Design review: a minibinder against a Bacillota AraC effector-binding domain

The starting design was a helical minibinder of 75 residues, modelled against an AraC effector-binding domain-containing protein from Bacillota, possibly a single domain of it.

Target sequence: MKIERCEKESFVVIGKEGSSLDGAGFIQKLWDEANSHFEEVQHLAKKDENGNIGGIWGAMSDFSHSFNPWEDFNKGLYLAGVECSDDAEAPNGWTKWIIPGYEYIYVECESDDTFSKAIKYLEDNAIPLVGAVHDFTCPQTGKNYMFFPIRKL

Starting design: MASLEELAEAIIARLKEFFGDRYPAGRLPQRFVYVVLKEIERGYPDRAEEIRRAIFEAESYEELAERLRRIARRR

Here is the predicted structure of the unmutated complex.
Amino acid sequence: MKIERCEKESFVVIGKEGSSLDGAGFIQKLWDEANSHFEEVQHLAKKDENGNIGGIWGAMSDFSHSFNPWEDFNKGLYLAGVECSDDAEAPNGWTKWIIPGYEYIYVECESDDTFSKAIKYLEDNAIPLVGAVHDFTCPQTGKNYMFFPIRKL
Amino acid sequence: MASLEELAEAIIARLKEFFGDRYPAGRLPQRFVYVVLKEIERGYPDRAEEIRRAIFEAESYEELAERLRRIARRR
Repeated sequence: MKIERCEKESFVVIGKEGSSLDGAGFIQKLWDEANSHFEEVQHLAKKDENGNIGGIWGAMSDFSHSFNPWEDFNKGLYLAGVECSDDAEAPNGWTKWIIPGYEYIYVECESDDTFSKAIKYLEDNAIPLVGAVHDFTCPQTGKNYMFFPIRKL
Repeated sequence: MASLEELAEAIIARLKEFFGDRYPAGRLPQRFVYVVLKEIERGYPDRAEEIRRAIFEAESYEELAERLRRIARRR
């Protein structure tokens, strides 16, 4: 498992927000809704130099929108969305999150034990998890990553 | 303490709270599997690895239920 680090300044995700209290399968339902209506926000997505969408985020926050870790990794808020420019405004029916700047470790999801190994790595090295863990999909490669905030910028 | 049959049903119900009715074979959200296994480790630590393997190898809830029942009945 390759552990990588980066600093990412505050960034915007526009997506469909839900809660772990909404019932079974809520995350898949959020993605179904977001994907079914993607044309409503496609023009707001941050693009790279080739015009490609830069990032697809399953972003997470505690219930207070403070971006603290999910309680016991199982309770909190989820935003199924796309990274947008800082000044983008969410259209009706969509939610904008402004995620604070953090230093992250991030790992590609290459095996079924990637999350467990990443948590153990943080524990073994006394590195705190200071924010909610986010899922990221690179739209160009289709690769999935998990981003673990380890220091607030 | 849950019976062995009740354990299999409980695991399926817990995963459905996260995944819904469609089993996301090949793309399981590892954090939710981790949560389920931490709950199992507290009660049934000797079975957690078998259950983990069953969860990640199954291609449907039906197959997972069959695998979990086999684990629950093995002595």

The binder sat mainly on its second helix, with Q30 against the target backbone around S111, R31 reaching target D135, and F32, Y34 and V35 on a largely hydrophobic surface. Helices 1 and 3 made flanking contacts.

All structures and binding changes came from a prediction model and its scoring of the interface, with nothing measured at the bench. Each mutant was made from the best design so far, the parent sequence, and was discarded unless it ranked higher.

1. Q30S shortened a helix 2 glutamine that hydrogen-bonded to the backbone of target S111, T114 and F115 and rested against D112 and T114. Predicted binding was weaker, and the model could not place the binder reliably. Serine was probably too short to make the amide's hydrogen bonds.

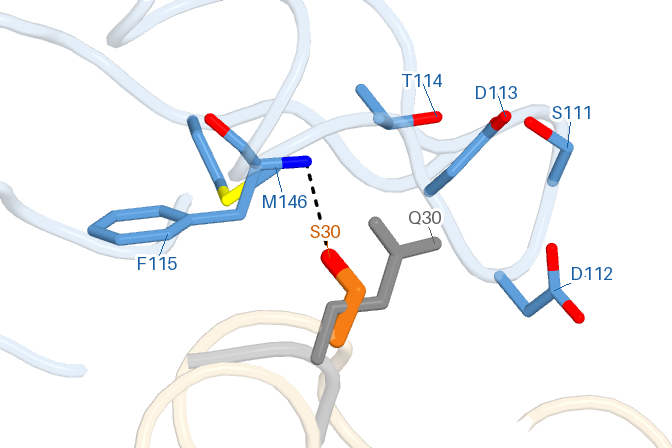
Q30S, with the old side chain in gray, the new one in orange, and target S111, D112, T114 and F115 in blue. Only one of the repeated predictions is pictured each time, with dashes for its possible hydrogen bonds; the text goes by what most predictions agree on, which may be fewer bonds.

2. K16L+Q30Y+R31V+F56S altered all three helices. Besides the bonded Q30, it replaced K16, which grazed target A24 and G25, and F56, which lay on target D112. R31 had contacted target M60, F115 and V133, bonded to the V133 backbone and formed a salt bridge with D135. The mutant was a poorer predicted binder, with no dependable pose. Losing both Q30 and R31 was a plausible cause, though no mutation was isolated.

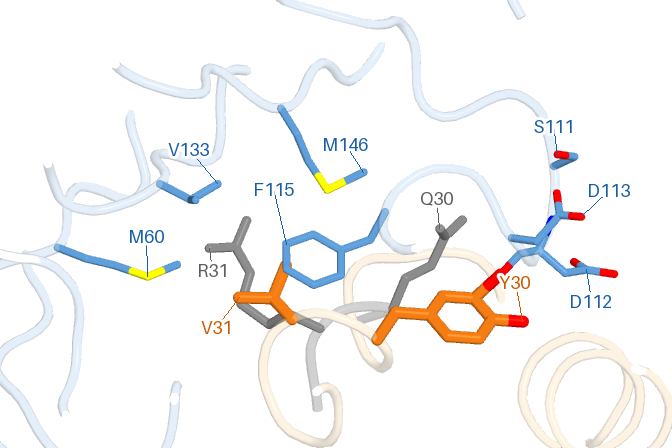
Q30Y and R31V beside target M60, S111, D112, F115 and V133.

3. F18R+F19Y changed neighbors in helix 1, where F18 leaned on target N74 and F19 only brushed target G25. The pair was inferior by the score and left the placement uncertain. Both mutations added polarity, which may have suited this flank badly, but the sparse contacts explained little.

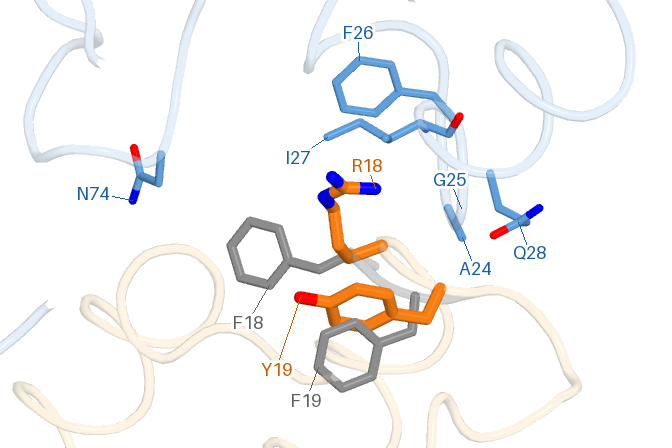
F18R and F19Y laid onto the parent's pose, near target G25, F26, I27 and N74.

4. F19S+Q30N+R31M+F56Y replaced the residues facing target G25, the backbone around S111, D135 and D112, respectively. Predicted binding came out weaker, without a trustworthy complex. Asparagine kept the amide of Q30 on a shorter stem and may have fallen short of its partners, although the other mutations could also have contributed.

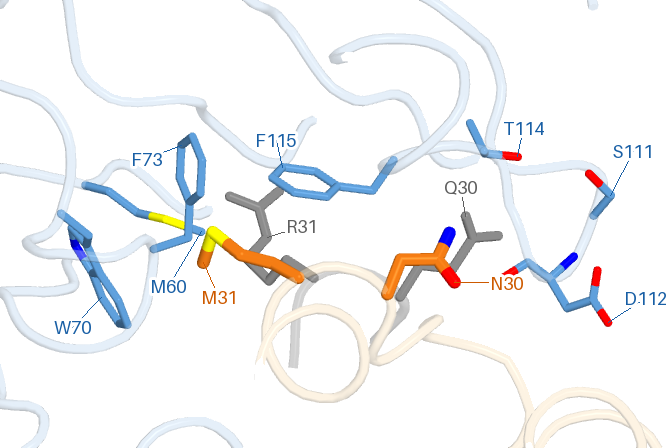
Q30N and R31M among target M60, W70, F73, S111 and F115.

5. R31F+K38R exchanged the arginine paired with target D135 and a helix 2 lysine that had no persistent contact. This was a better predicted binder and became the parent sequence. F31 nestled among target M60, W70, F73, F115 and V133, while R38 lay against F73. Helix 1 engaged differently too: R14 hydrogen-bonded to target N74, and K16 and F18 made backbone-to-backbone bonds with target G25 and F26. F18 left target N74, and Q30 stopped packing against target T114. An aromatic ring probably suited the hydrophobic pocket well enough to offset the lost salt bridge, but neither mutation could be credited alone.

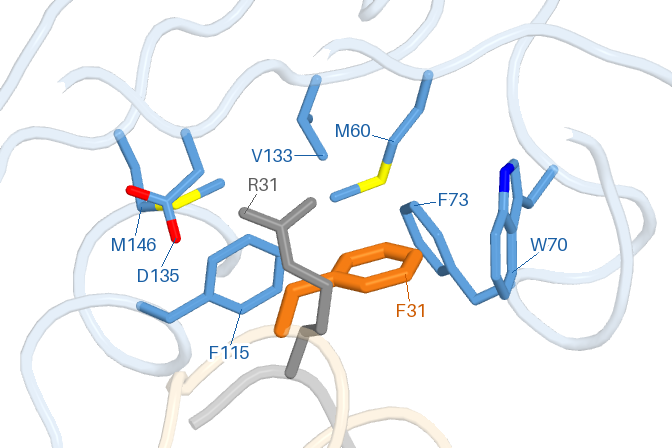
R31F with target M60, W70, F73, F115, V133 and D135.

6. F56Y added a hydroxyl to the helix 3 ring resting on target D112. Predicted binding was stronger, and the mutation was kept. Y56 touched the same aspartate. A more polar ring may have suited that acidic neighbor, but no new hydrogen bond appeared to explain the gain.

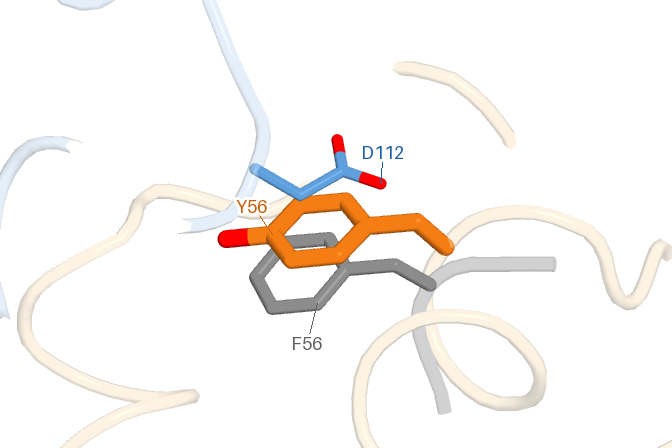
F56Y next to target D112.

7. R22E reversed the charge of a loop residue that lightly touched target Q28. The mutant was a far poorer predicted binder and could not be docked with confidence. Target D32 lay nearby, so glutamate probably turned an attraction into a repulsion.

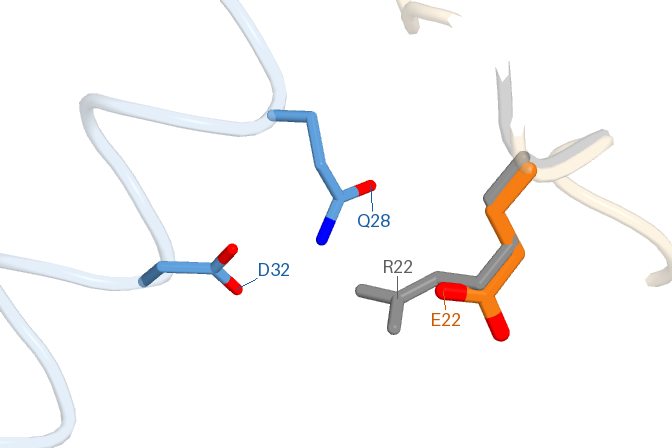
R22E laid onto the parent's pose, with target Q28 and D32.

8. A2P+V36A+I40V+E57S changed the N-terminal loop, helix 2 and helix 3 at positions lacking steady target contact. It was superior by the score, and all four mutations were carried forward. The new residues also stayed off the target. Elsewhere, R14 gained a bond to the target N74 backbone and F31 lost touch with target F73. These contacts did not explain the improvement.

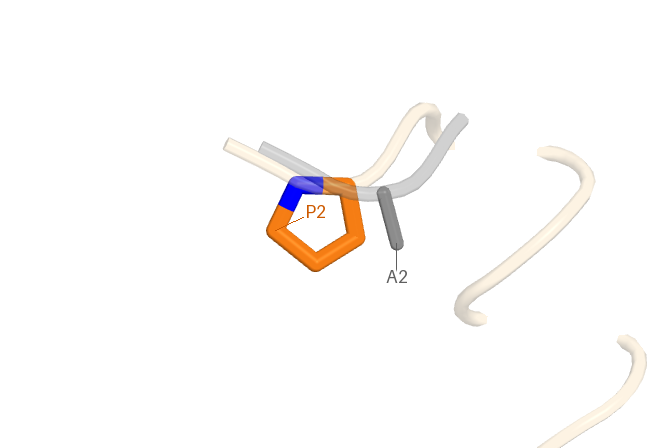
A2P, with no target residue close enough to draw.

9. R14H+K16R replaced helix 1 residues that bonded to target N74 and, backbone to backbone, to target G25. Predicted binding was much weaker, and no reliable pose emerged. Histidine may have lacked the reach of R14. Arginine could in principle have kept the backbone bond at 16, but its share was unresolved.

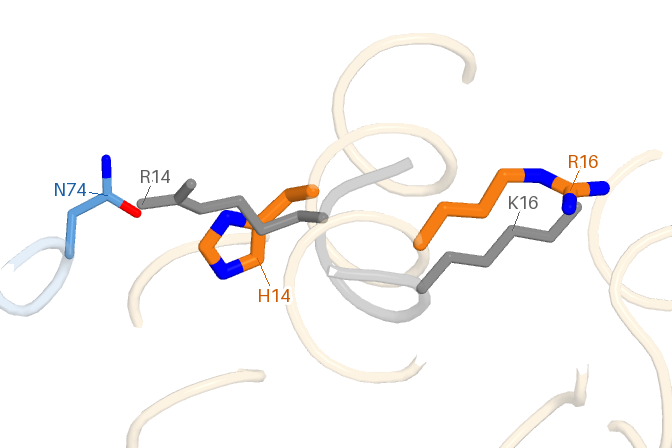
R14H and K16R with target N74.

10. E17N+F19L+Y34F+R38H affected two helices. E17 had bonded through its backbone to target G25, and F19 had touched target I27. Y34 had lain across target F73, F115, S116 and I119, while R38 met target F73 and the D72 backbone. The mutant was far inferior by the score, its position uncertain. Losing a ring, a hydroxyl and a long cationic side chain may have loosened both helices together.

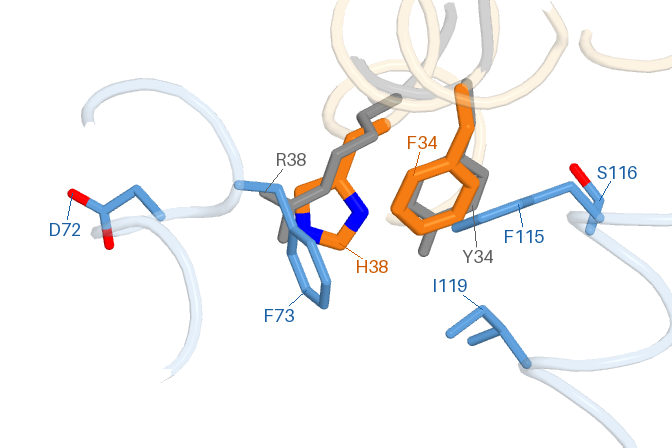
Y34F and R38H near target D72, F73, F115, S116 and I119.

11. R14Y+P29D+Q30Y+R38H removed the arginines bonded to target N74 and D72, a loop proline skimming target D135, and the backbone-binding Q30, which also contacted target C109, D112 and F115. It was a much poorer predicted binder, with no convincing complex. Tyrosine probably fitted the glutamine site badly, and D29 may have been repelled by target D135, but these effects were not separated.

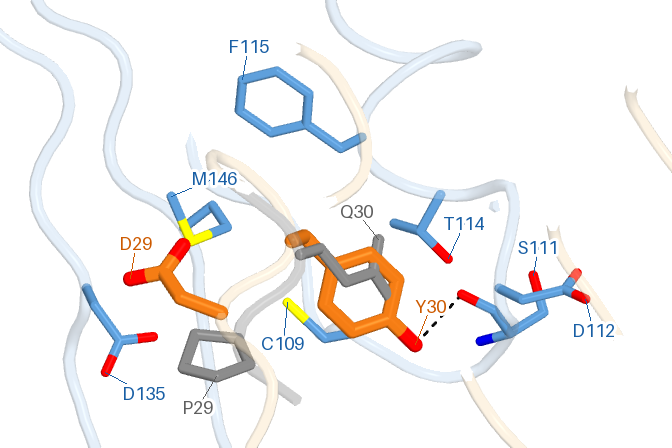
Q30Y and P29D beside target C109, S111, D112, F115 and D135.

12. R14D+F18Q changed the partner of target N74 and a phenylalanine that pressed against target F26, I27 and W70 while making backbone bonds to F26 and I27. Predicted binding was far weaker, and the pose was unreliable. Glutamine likely made a poor substitute on this nonpolar patch, and the charge reversal at 14 may have added to the cost.

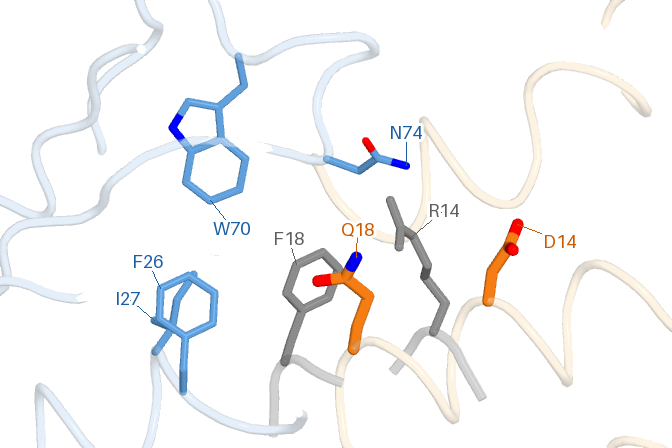
F18Q and R14D with target F26, I27, W70 and N74.

13. F31R+F32Y+Y34A+R38H rewrote the contact face of helix 2. F31 had occupied the pocket at target M60, F32 had touched target I27, W70 and Y78, Y34 had covered target F115 and I119, and R38 had bonded to target D72. By the score it was greatly inferior, with no secure placement. Stripping out two aromatic rings probably cost much hydrophobic packing, though no single mutation could be blamed.

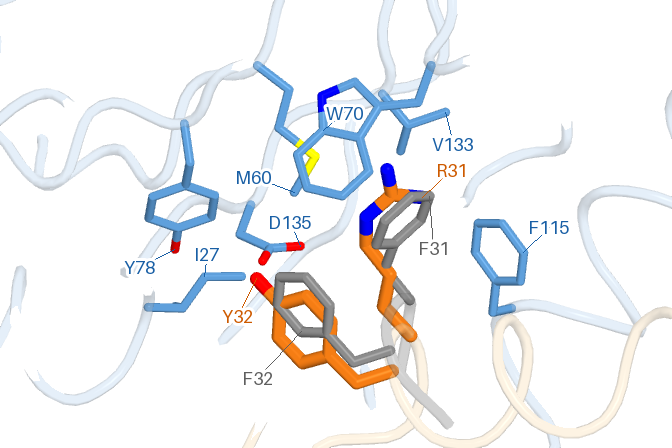
F31R and F32Y among target I27, M60, W70, Y78, F115 and D135.

14. E17F+R27K+A48V replaced a glutamate whose backbone bonded to target G25, a loop arginine grazing target T137, and a helix 3 alanine without lasting contact. Predicted binding was stronger, making this the parent sequence. F17 kept the backbone bond and added packing against target S20 and F26, whereas K27 and V48 made no steady contact. F31 regained target F73, R38 left that ring and formed a salt bridge with target D72, and R14 lost its bonds to target N74. The added ring offered the likeliest explanation, but was not tested alone.

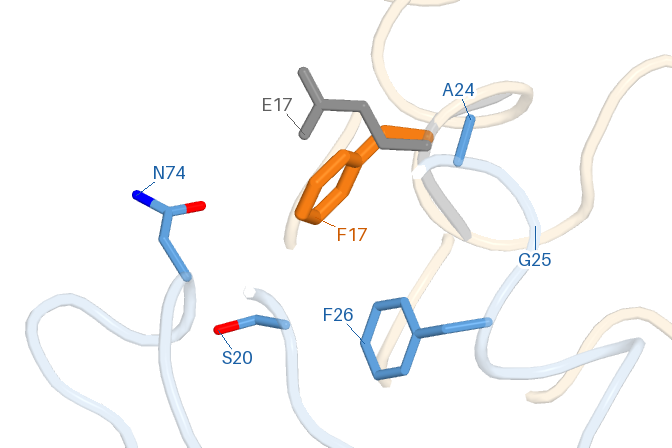
E17F near target S20, A24, G25, F26 and N74.

15. K16F+F18L+R38P+Y56F altered the residues contacting target G25, the F26 and I27 patch, D72 and D112, respectively. The result was a far poorer predicted binder that the model could not position confidently. Proline removed the salt bridge and may have distorted helix 2, leucine offered less surface than F18, and Y56F undid an earlier gain. Any of these could have mattered.

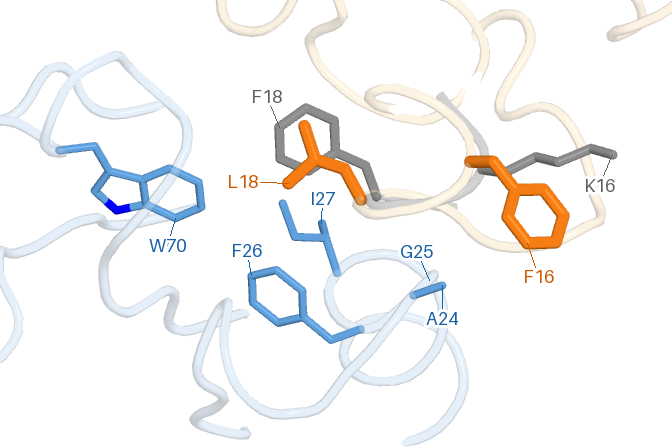
F18L and K16F beside target G25, F26, I27 and W70.

16. F17L+F19Y+F31K+E49H changed the rings lying on target S20 and F26, on target I27 and Q28, and in the M60 pocket, plus a helix 3 glutamate near the like-charged target D113. Predicted binding was much weaker, with no credible pose. Burying lysine in a hydrophobic pocket may have outweighed any relief of repulsion at 49, though the helix 1 mutations were also candidates.

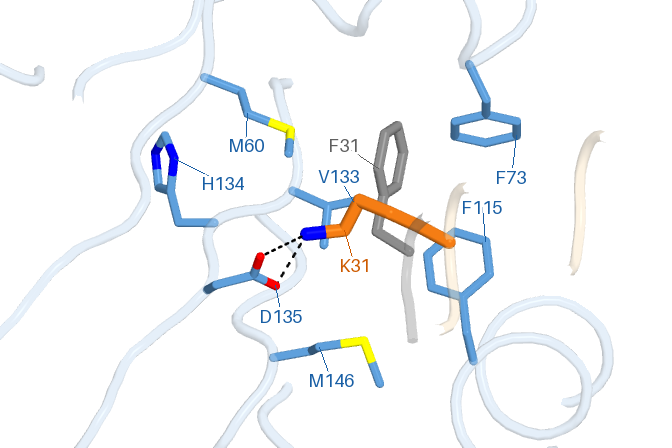
F31K with target M60, F73, F115, V133 and D135.

17. F19G+Y56R removed the ring touching target I27 and Q28 and the tyrosine on target D112. The mutant was far inferior by the score, and its binding mode was unresolved. Glycine probably sacrificed both packing and helix stability, and any attraction between R56 and target D112 was not enough to rescue the pair.

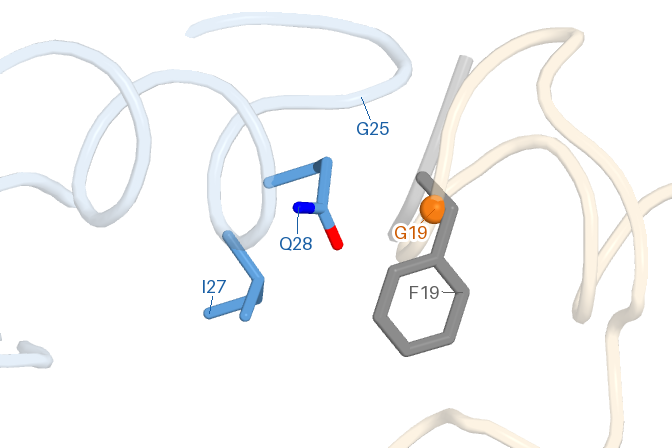
F19G near target G25, I27 and Q28.

The best design was mutant 14, a far better predicted binder than the start, with a confidently modelled interface. It carried A2P+E17F+R27K+R31F+V36A+K38R+I40V+A48V+F56Y+E57S.

Final design: MPSLEELAEAIIARLKFFFGDRYPAGKLPQFFVYVALREVERGYPDRVEEIRRAIYSAESYEELAERLRRIARRR

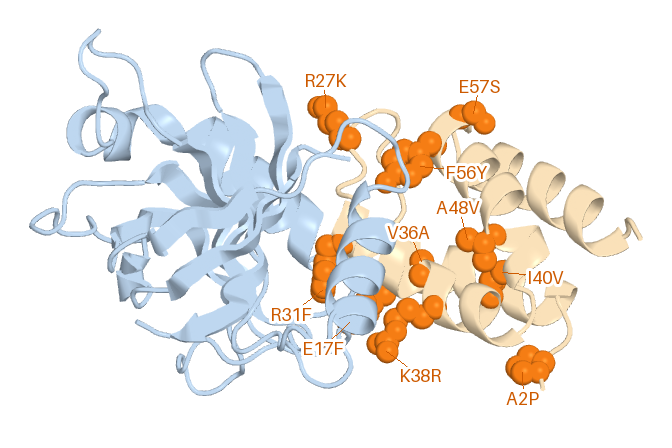
The final complex, with the target in pale blue, the binder in pale orange, and side chains that differ from the start as orange spheres.

The predictions favored an aromatic face on binder helix 2, with F31 in the pocket formed by target M60, W70, F73, F115 and V133, flanked by F32, Y34 and V35. Beside it they favored glutamine at 30, long enough to bond to the target backbone, and arginine at 38 facing target D72. On helix 1, the preferred design paired the backbone of residues 16 to 18 with target G25 to I27 and packed phenylalanines at 17, 18 and 19 around that stretch. At the acidic edges, the model favored R22 near target D32 and Y56 on target D112, with R52 also contacting target D112, D113 and S116.

Only the preferences for binder Q30, R22 and Y56 rested on single mutations; the rest were inferred from contacts and combined changes. The predictions argued against shortening Q30 or putting an acid at 22 and, less directly, against a bulky ring at 30, a charge at 31, histidine or proline at 38, and small or polar replacements for the interface phenylalanines of helix 1.